# Substitutions in an antibody Fv directed at a CBS domain-containing protein

The target was a CBS domain-containing protein. The site occupied by the antibody Fv was built mainly from strands and loops, with a smaller helical contribution, and mixed nonpolar side chains with polar and acidic ones.

Target sequence: MIDQMVGDVMTRSVQTIPPETTACDVATLFADHDIGSAVVVDPETGEYIGIVTASDIMRQVAAGADIEFVRVDAFLSTPLITTASTEDIHTAATLMKEHSIRRLPVTDDGDIVGILTTTDLTHYLPRLRNTILRGRNDLAAQ

Starting Fv: VH: QVQLVQSGAEVKKPGASVKVSCKAFGYTFTSYQMHWVRQAPGQGLEWVGWISAHRGGTNYAQKFQGRVTMTRDTSISTAYMELSRLRSDDTAVYYCARLDFYYLSFDIWGQGTMVTVSS VL: DIQMTQSPSSVSASVGDRVTIACRASESNKTNFNWYQQRPGKAPQLLIYAASNLQSGVPSRFSGSGSGTDFTLTINSLQPEDFATYYCQQGNPRTTTFGGGTKLEIK

In silico complex, binder last:
Amino acid sequence: MIDQMVGDVMTRSVQTIPPETTACDVATLFADHDIGSAVVVDPETGEYIGIVTASDIMRQVAAGADIEFVRVDAFLSTPLITTASTEDIHTAATLMKEHSIRRLPVTDDGDIVGILTTTDLTHYLPRLRNTILRGRNDLAAQ
Amino acid sequence: QVQLVQSGAEVKKPGASVKVSCKAFGYTFTSYQMHWVRQAPGQGLEWVGWISAHRGGTNYAQKFQGRVTMTRDTSISTAYMELSRLRSDDTAVYYCARLDFYYLSFDIWGQGTMVTVSS
Amino acid sequence: DIQMTQSPSSVSASVGDRVTIACRASESNKTNFNWYQQRPGKAPQLLIYAASNLQSGVPSRFSGSGSGTDFTLTINSLQPEDFATYYCQQGNPRTTTFGGGTKLEIK
Repeated sequence: MIDQMVGDVMTRSVQTIPPETTACDVATLFADHDIGSAVVVDPETGEYIGIVTASDIMRQVAAGADIEFVRVDAFLSTPLITTASTEDIHTAATLMKEHSIRRLPVTDDGDIVGILTTTDLTHYLPRLRNTILRGRNDLAAQ
Repeated sequence: QVQLVQSGAEVKKPGASVKVSCKAFGYTFTSYQMHWVRQAPGQGLEWVGWISAHRGGTNYAQKFQGRVTMTRDTSISTAYMELSRLRSDDTAVYYCARLDFYYLSFDIWGQGTMVTVSS
Repeated sequence: DIQMTQSPSSVSASVGDRVTIACRASESNKTNFNWYQQRPGKAPQLLIYAASNLQSGVPSRFSGSGSGTDFTLTINSLQPEDFATYYCQQGNPRTTTFGGGTKLEIK
């Protein structure tokens, strides 16, 4: 039951953007395609740099940033943690819990190949879902 | 008004090299990767590789590793592809194309450069 | 590397017909799946991006869709200018791959 790999569960349809994309252009892209996140990729190497979300854009608006000019590379989180598509899903879920993240980028040899989400895990392993939901409830109580 | 204009047709002998140019107009050249795609007569499209106009990073299709070199000159908004040790099966139209990095699609193409390799 | 299998390799049709062209990708990624039209003697032109979005200036008789690894281009009510070769294409951040092409010929 338990030898499922991240690649078996993850979301493969991932929007990519370059780091110089403005917050306004990202918001437009999200609205036009009805999506809430994009993966940032270095156009010089094709390698993963980070993730930007609709929440990140909203934080820039709340901070008074000039969203027509502020670039994604000024505010994205460079994730310290990624996983491989061949990684065990329990290990990946543990990483997500330990680092309090709901979206874990999946890279193989520096190439983005997908994103593992708590929703992906919820559909696949109910026991694992219960562990992740407890971690999120602890975070939300703060 | 956004366009890519390529150098003219070339006739080369086997073993020679060819260098094709692609000049960009109407957009910020350094913001995009430039890709090269070739098409042998009567055949489909074959991806050759790309160069990032900003810092010159490259990636080449395995088939062309060791024979292709891509460069650019940002002062004149021009990308170059050089293919060495030419063979008769390198006879093709060579296109440059601008990558839209959001969709990994080619939204602007050059007119193509015919390279003929014959004895 | 992504592999793209495009079918049919050619099709004969008449003005006014409806034509469907298929492309099977080794990976499922609608966001990076695109279609091109190449008229004889011309460079390819982007037709559809992200599986289903029409590029600016493309007539509404063109449509694209995808399910899993299977993608289709549909042309409703063919016009004389639609007789061309069509290519699917999909990439990742480092590489890209074209399908083998479908030549659409007048019957």

All structures and binding effects described here were predicted by computation rather than measured. Residues were numbered sequentially along each chain, not by an antibody scheme; binder residues carry the prefix VH or VL, and unprefixed residues belong to the target. Each design introduced one substitution into the template, the best design up to that point.

## 1. VL Pro93Leu

VL Pro93, in CDR-L3, rested against Val41 and Gly46. Replacing it with leucine yielded a looser predicted binder, and the template was kept. The variant could not be placed reliably, so its contacts were unknown; proline's compact ring may have suited the space or held the loop in shape.

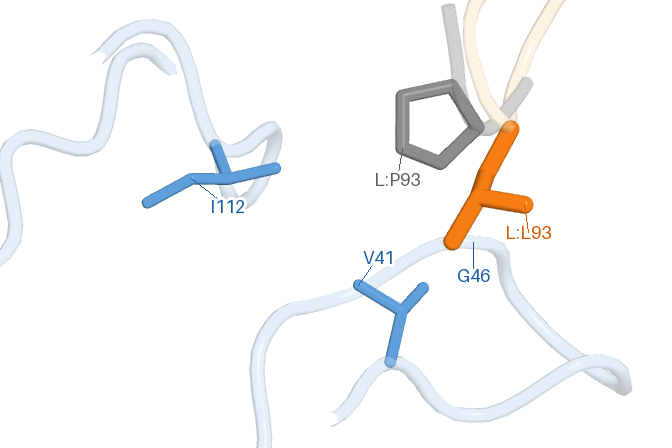
VL Pro93Leu overlaid on the template's pose near Val41, Gly46 and Ile112, with the old side chain gray, the new one orange and target residues blue. Throughout, dashed lines are the polar contacts of just the one model drawn; some don't hold up in repeat predictions, and the text doesn't count them.

## 2. VH Tyr103Phe

VH Tyr103, in CDR-H3, lay against His33 and hydrogen-bonded to it. The phenylalanine variant was predicted to perform better and became the template. Its ring lost the hydrogen bond but touched Gln15 as well as His33, suggesting that packing mattered more than the hydroxyl. Elsewhere, VL Asn32 gained a hydrogen bond to the Val14 backbone, while salt bridges from VH Arg55 to Asp42 and VL Arg94 to Glu47 disappeared.

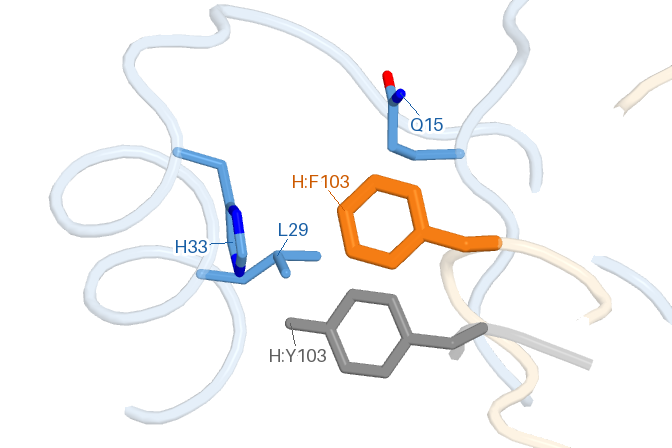
VH Tyr103Phe beside Gln15, Leu29 and His33.

## 3. VH Gly57Tyr

VH Gly57, in CDR-H2, hydrogen-bonded to Glu44 through its backbone. With tyrosine here, predicted affinity was sharply lowered, and the substitution was discarded. No dependable model of the complex emerged. A bulky ring may have crowded the target loop, or CDR-H2 may have needed a backbone conformation accessible mainly to glycine.

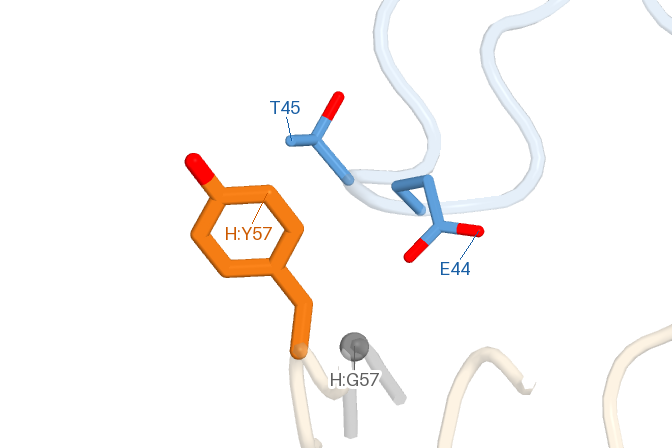
VH Gly57Tyr with Glu44 and Thr45.

## 4. VL Lys30Arg

VL Lys30, in CDR-L1, formed a salt bridge with Asp111. Arginine yielded a tighter predicted binder and was carried forward. It preserved the bridge and also lay against Asp111, so its broad guanidinium group probably added contact surface without sacrificing charge. VH Arg55 regained its bridge to Asp42, and VL Thr31 settled against Ser13.

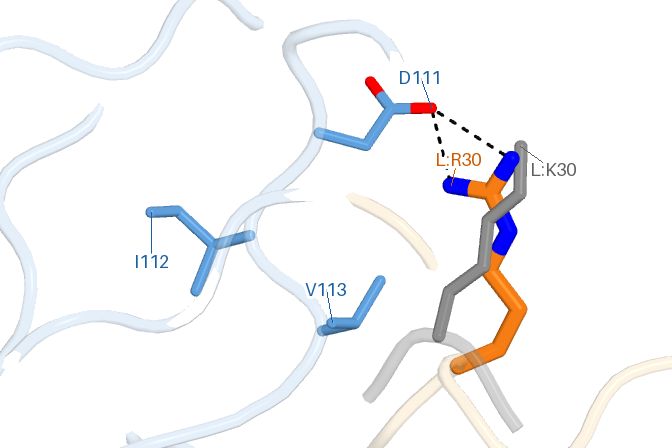
VL Lys30Arg near Asp111, Ile112 and Val113.

## 5. VL Ser28Lys

VL Ser28, in CDR-L1, only grazed Arg12. The lysine variant was predicted to perform on par with the template and was not adopted. It formed a salt bridge with Asp8 and a backbone hydrogen bond to Arg12, gains perhaps offset by the cost of desolvating and ordering a flexible side chain.

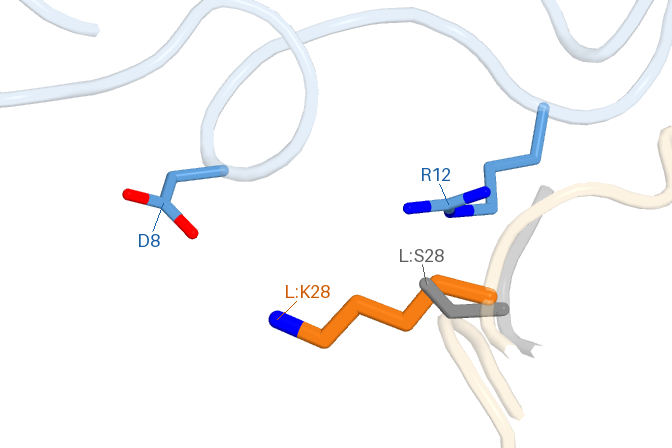
VL Ser28Lys with Asp8 and Arg12.

## 6. VH Phe103Val

VH Phe103 leaned on His33 in the template. On substitution with valine, computed affinity was lowered, so phenylalanine stayed. Valine merely brushed Gln15 and was presumably too short to replace the ring against His33. VL Thr31 meanwhile shifted from Ser13 to Ile112.

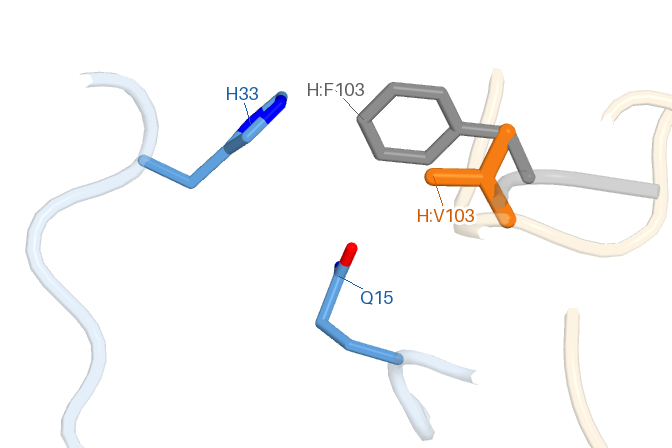
VH Phe103Val beside Gln15 and His33.

## 7. VH Gln33Gly

VH Gln33, in CDR-H1, hydrogen-bonded to the backbone of Pro43. Glycine yielded a far looser predicted binder and was rejected. Its binding geometry remained uncertain, but removing the side chain necessarily removed the bonding amide, which may have anchored this target loop.

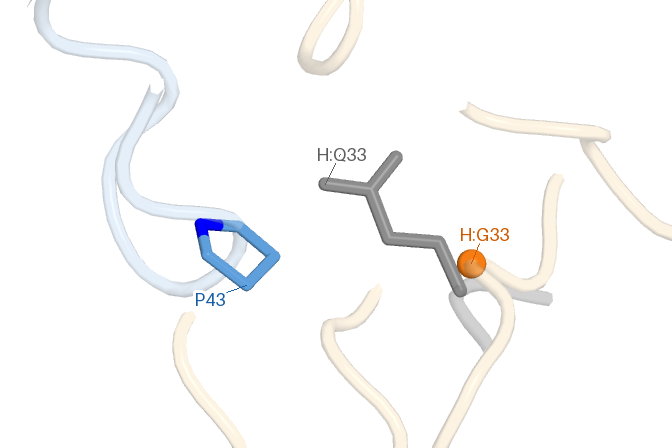
VH Gln33Gly overlaid on the template's pose next to Pro43.

## 8. VL Asn29Lys

VL Asn29, in CDR-L1, hydrogen-bonded to Arg12, Ser85 and Asp108 and contacted Val113. In the predictions, the lysine variant matched the template, which was retained. Lysine still reached Val113 but exchanged the hydrogen bonds for a salt bridge with Asp108, apparently an even trade. VL Thr31 lost its packing against Ser13.

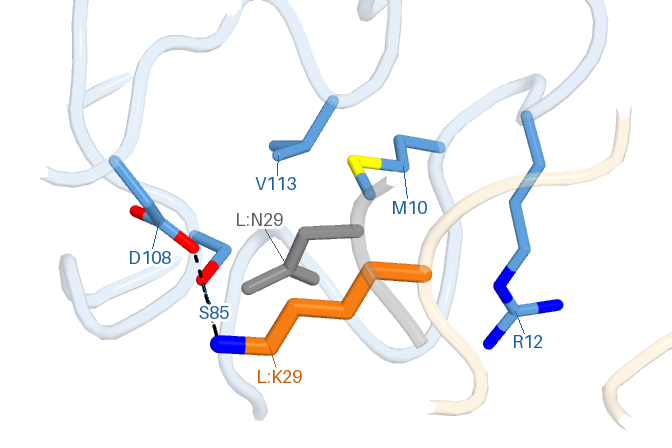
VL Asn29Lys among Met10, Arg12, Ser85, Asp108 and Val113.

## 9. VH Tyr102Phe

VH Tyr102, in CDR-H3, nestled among Gln15, Ile17, Leu29, His33 and Ile35, its backbone hydrogen-bonded to that of Thr16. With phenylalanine, predicted affinity was raised, and this design became the template. All these contacts persisted, so they did not explain the gain; plausibly, the largely nonpolar pocket preferred a ring with no hydroxyl to desolvate. VH Arg55 lost its bridge to Asp42, and VL Thr31 moved from Ser13 to Ile112.

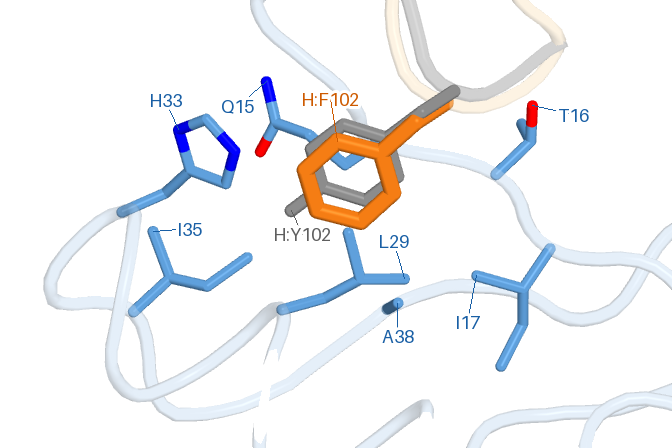
VH Tyr102Phe among Gln15, Thr16, Ile17, Leu29, His33, Ile35 and Ala38.

## 10. VH Phe102Ser

VH Phe102 occupied that same pocket and paired with the Thr16 backbone. Serine yielded a much looser binder in the predictions and was set aside. It made only glancing contact with Val14, Gln15, Thr16 and Leu29. Neighbouring VH Phe101 no longer pressed against Thr16 and Ile17, and VL Pro93 exchanged Ile112 for Tyr48. The ring therefore seemed both to fill the pocket and to seat the loop.

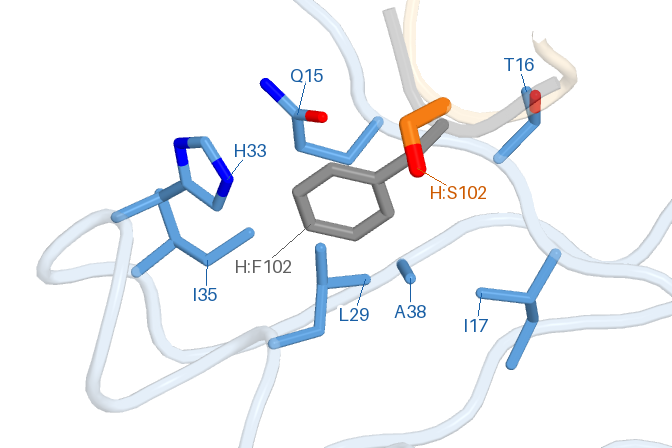
VH Phe102Ser with Gln15, Thr16, Ile17, Leu29, His33, Ile35 and Ala38.

## 11. VH His54Asn

VH His54, in CDR-H2, lay just within reach of Glu20 and Glu44. The asparagine variant was computed to perform about as well as the template, and histidine remained. Asparagine met the same glutamates equally lightly, suggesting that neither side chain contributed much.

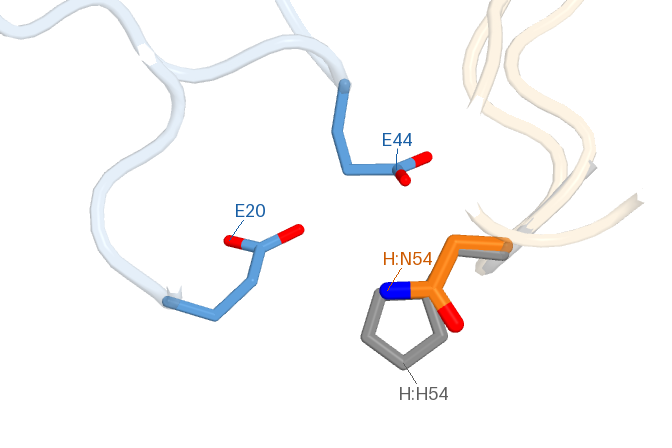
VH His54Asn near Glu20 and Glu44.

## 12. VL Asn32Leu

VL Asn32, in CDR-L1, hydrogen-bonded to the Val14 backbone. With leucine, expected affinity was neither raised nor lowered appreciably, and the template stood. Leucine rested on Ser13 instead, possibly compensating for the missing bond, while VL Thr31 drew away from Ile112.

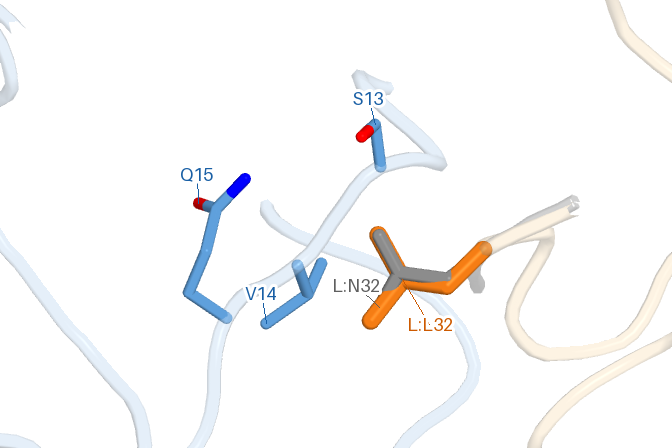
VL Asn32Leu beside Ser13, Val14 and Gln15.

## 13. VL Arg94Lys

VL Arg94, in CDR-L3, contacted Gly46 and Gly110 and formed a salt bridge with Asp111. Lysine yielded a binder predicted to be equivalent to the template and was not carried forward. It kept Gly46 and paired with Glu47 instead, so this acidic patch appeared to offer a partner to either cation.

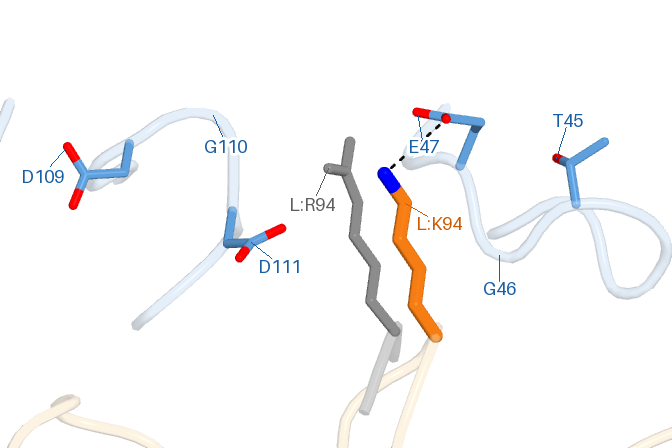
VL Arg94Lys among Thr45, Gly46, Glu47, Asp109, Gly110 and Asp111.

## 14. VL Ser28Gly

In the current template, VL Ser28 hydrogen-bonded to Arg12 through both backbone and side chain. The glycine variant showed comparable modelled binding, and serine was kept. The backbone bond survived, although VL Thr31 and VL Pro93 lost contact with Ile112. Together with the lysine result, this implied that the serine side chain added little.

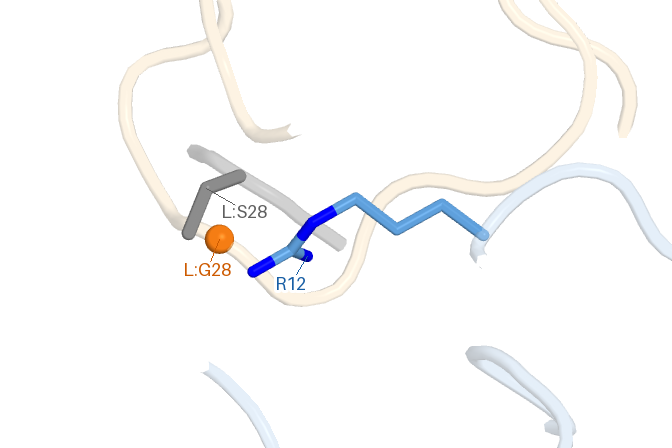
VL Ser28Gly next to Arg12.

## 15. VL Thr31Asn

VL Thr31, in CDR-L1, shared a backbone-to-backbone hydrogen bond with Val14 and lay against Val14, Ile112 and Val113. With asparagine, predicted affinity was raised, and the substitution was adopted. Asparagine instead rested on Arg12 and paired with its backbone. VL Arg30 gained packing against Val14 and a hydrogen bond to the Ile112 backbone, and VL Asn29 took over the backbone bond to Arg12 from VL Ser28. Packing of VH Phe101 against Thr16 and of VL Pro93 against Ile112 was lost. The benefit probably reflected a resettling of CDR-L1 as a whole.

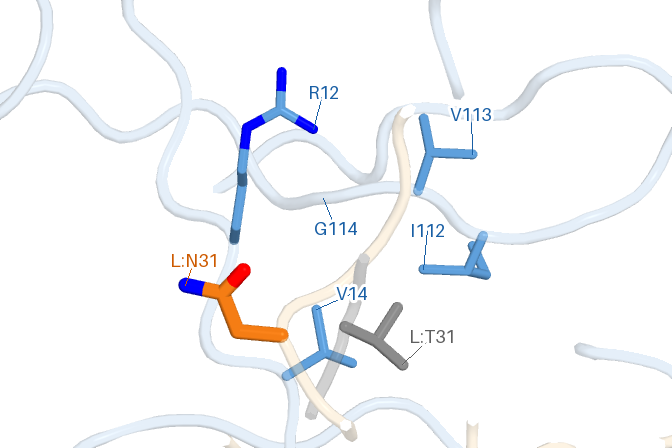
VL Thr31Asn with Arg12, Val14, Ile112, Val113 and Gly114.

## The resulting design and the target's preferences

The best design combined VH Tyr102Phe, VH Tyr103Phe, VL Lys30Arg and VL Thr31Asn. It was predicted to bind far better than the starting Fv, and its interface was modelled with confidence.

Final Fv: VH: QVQLVQSGAEVKKPGASVKVSCKAFGYTFTSYQMHWVRQAPGQGLEWVGWISAHRGGTNYAQKFQGRVTMTRDTSISTAYMELSRLRSDDTAVYYCARLDFFFLSFDIWGQGTMVTVSS VL: DIQMTQSPSSVSASVGDRVTIACRASESNRNNFNWYQQRPGKAPQLLIYAASNLQSGVPSRFSGSGSGTDFTLTINSLQPEDFATYYCQQGNPRTTTFGGGTKLEIK

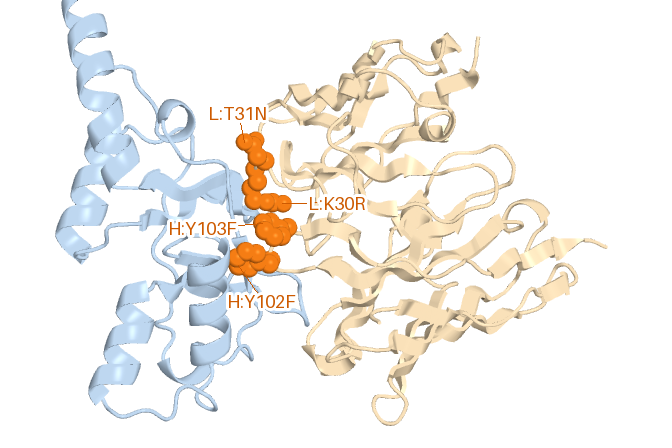
The whole final complex, with the target pale blue, the binder pale orange and side chains that differ from the start as orange spheres.

The predictions favored an aromatic CDR-H3. VH Phe102 filled the pocket lined by Ile17, Leu29 and Ile35, VH Phe103 covered His33, and VH Phe101, which was never varied, lay across Pro18, Val41 and Pro43. At VH 102 and VH 103, phenylalanine was preferred to tyrosine. Along the target loop from Pro43 to Gly46, the favored residues were a hydrogen-bonding glutamine at VH 33, glycine at VH 57 and proline at VL 93, although each was compared with only one alternative.

In CDR-L1, the predictions favored arginine at VL 30, which finally lay against Val14, Ile112 and Val113 and hydrogen-bonded to Tyr48, and asparagine at VL 31, beside Arg12. VL 28, VL 29, VL 32 and VH 54 tolerated the substitutions tried, VL 94 accepted either arginine or lysine, and new lysine salt bridges brought no clear gain. The changes to avoid, on these predictions, were shrinking the rings at VH 102 and VH 103, removing the side chain at VH 33, and placing bulkier residues at VH 57 or VL 93.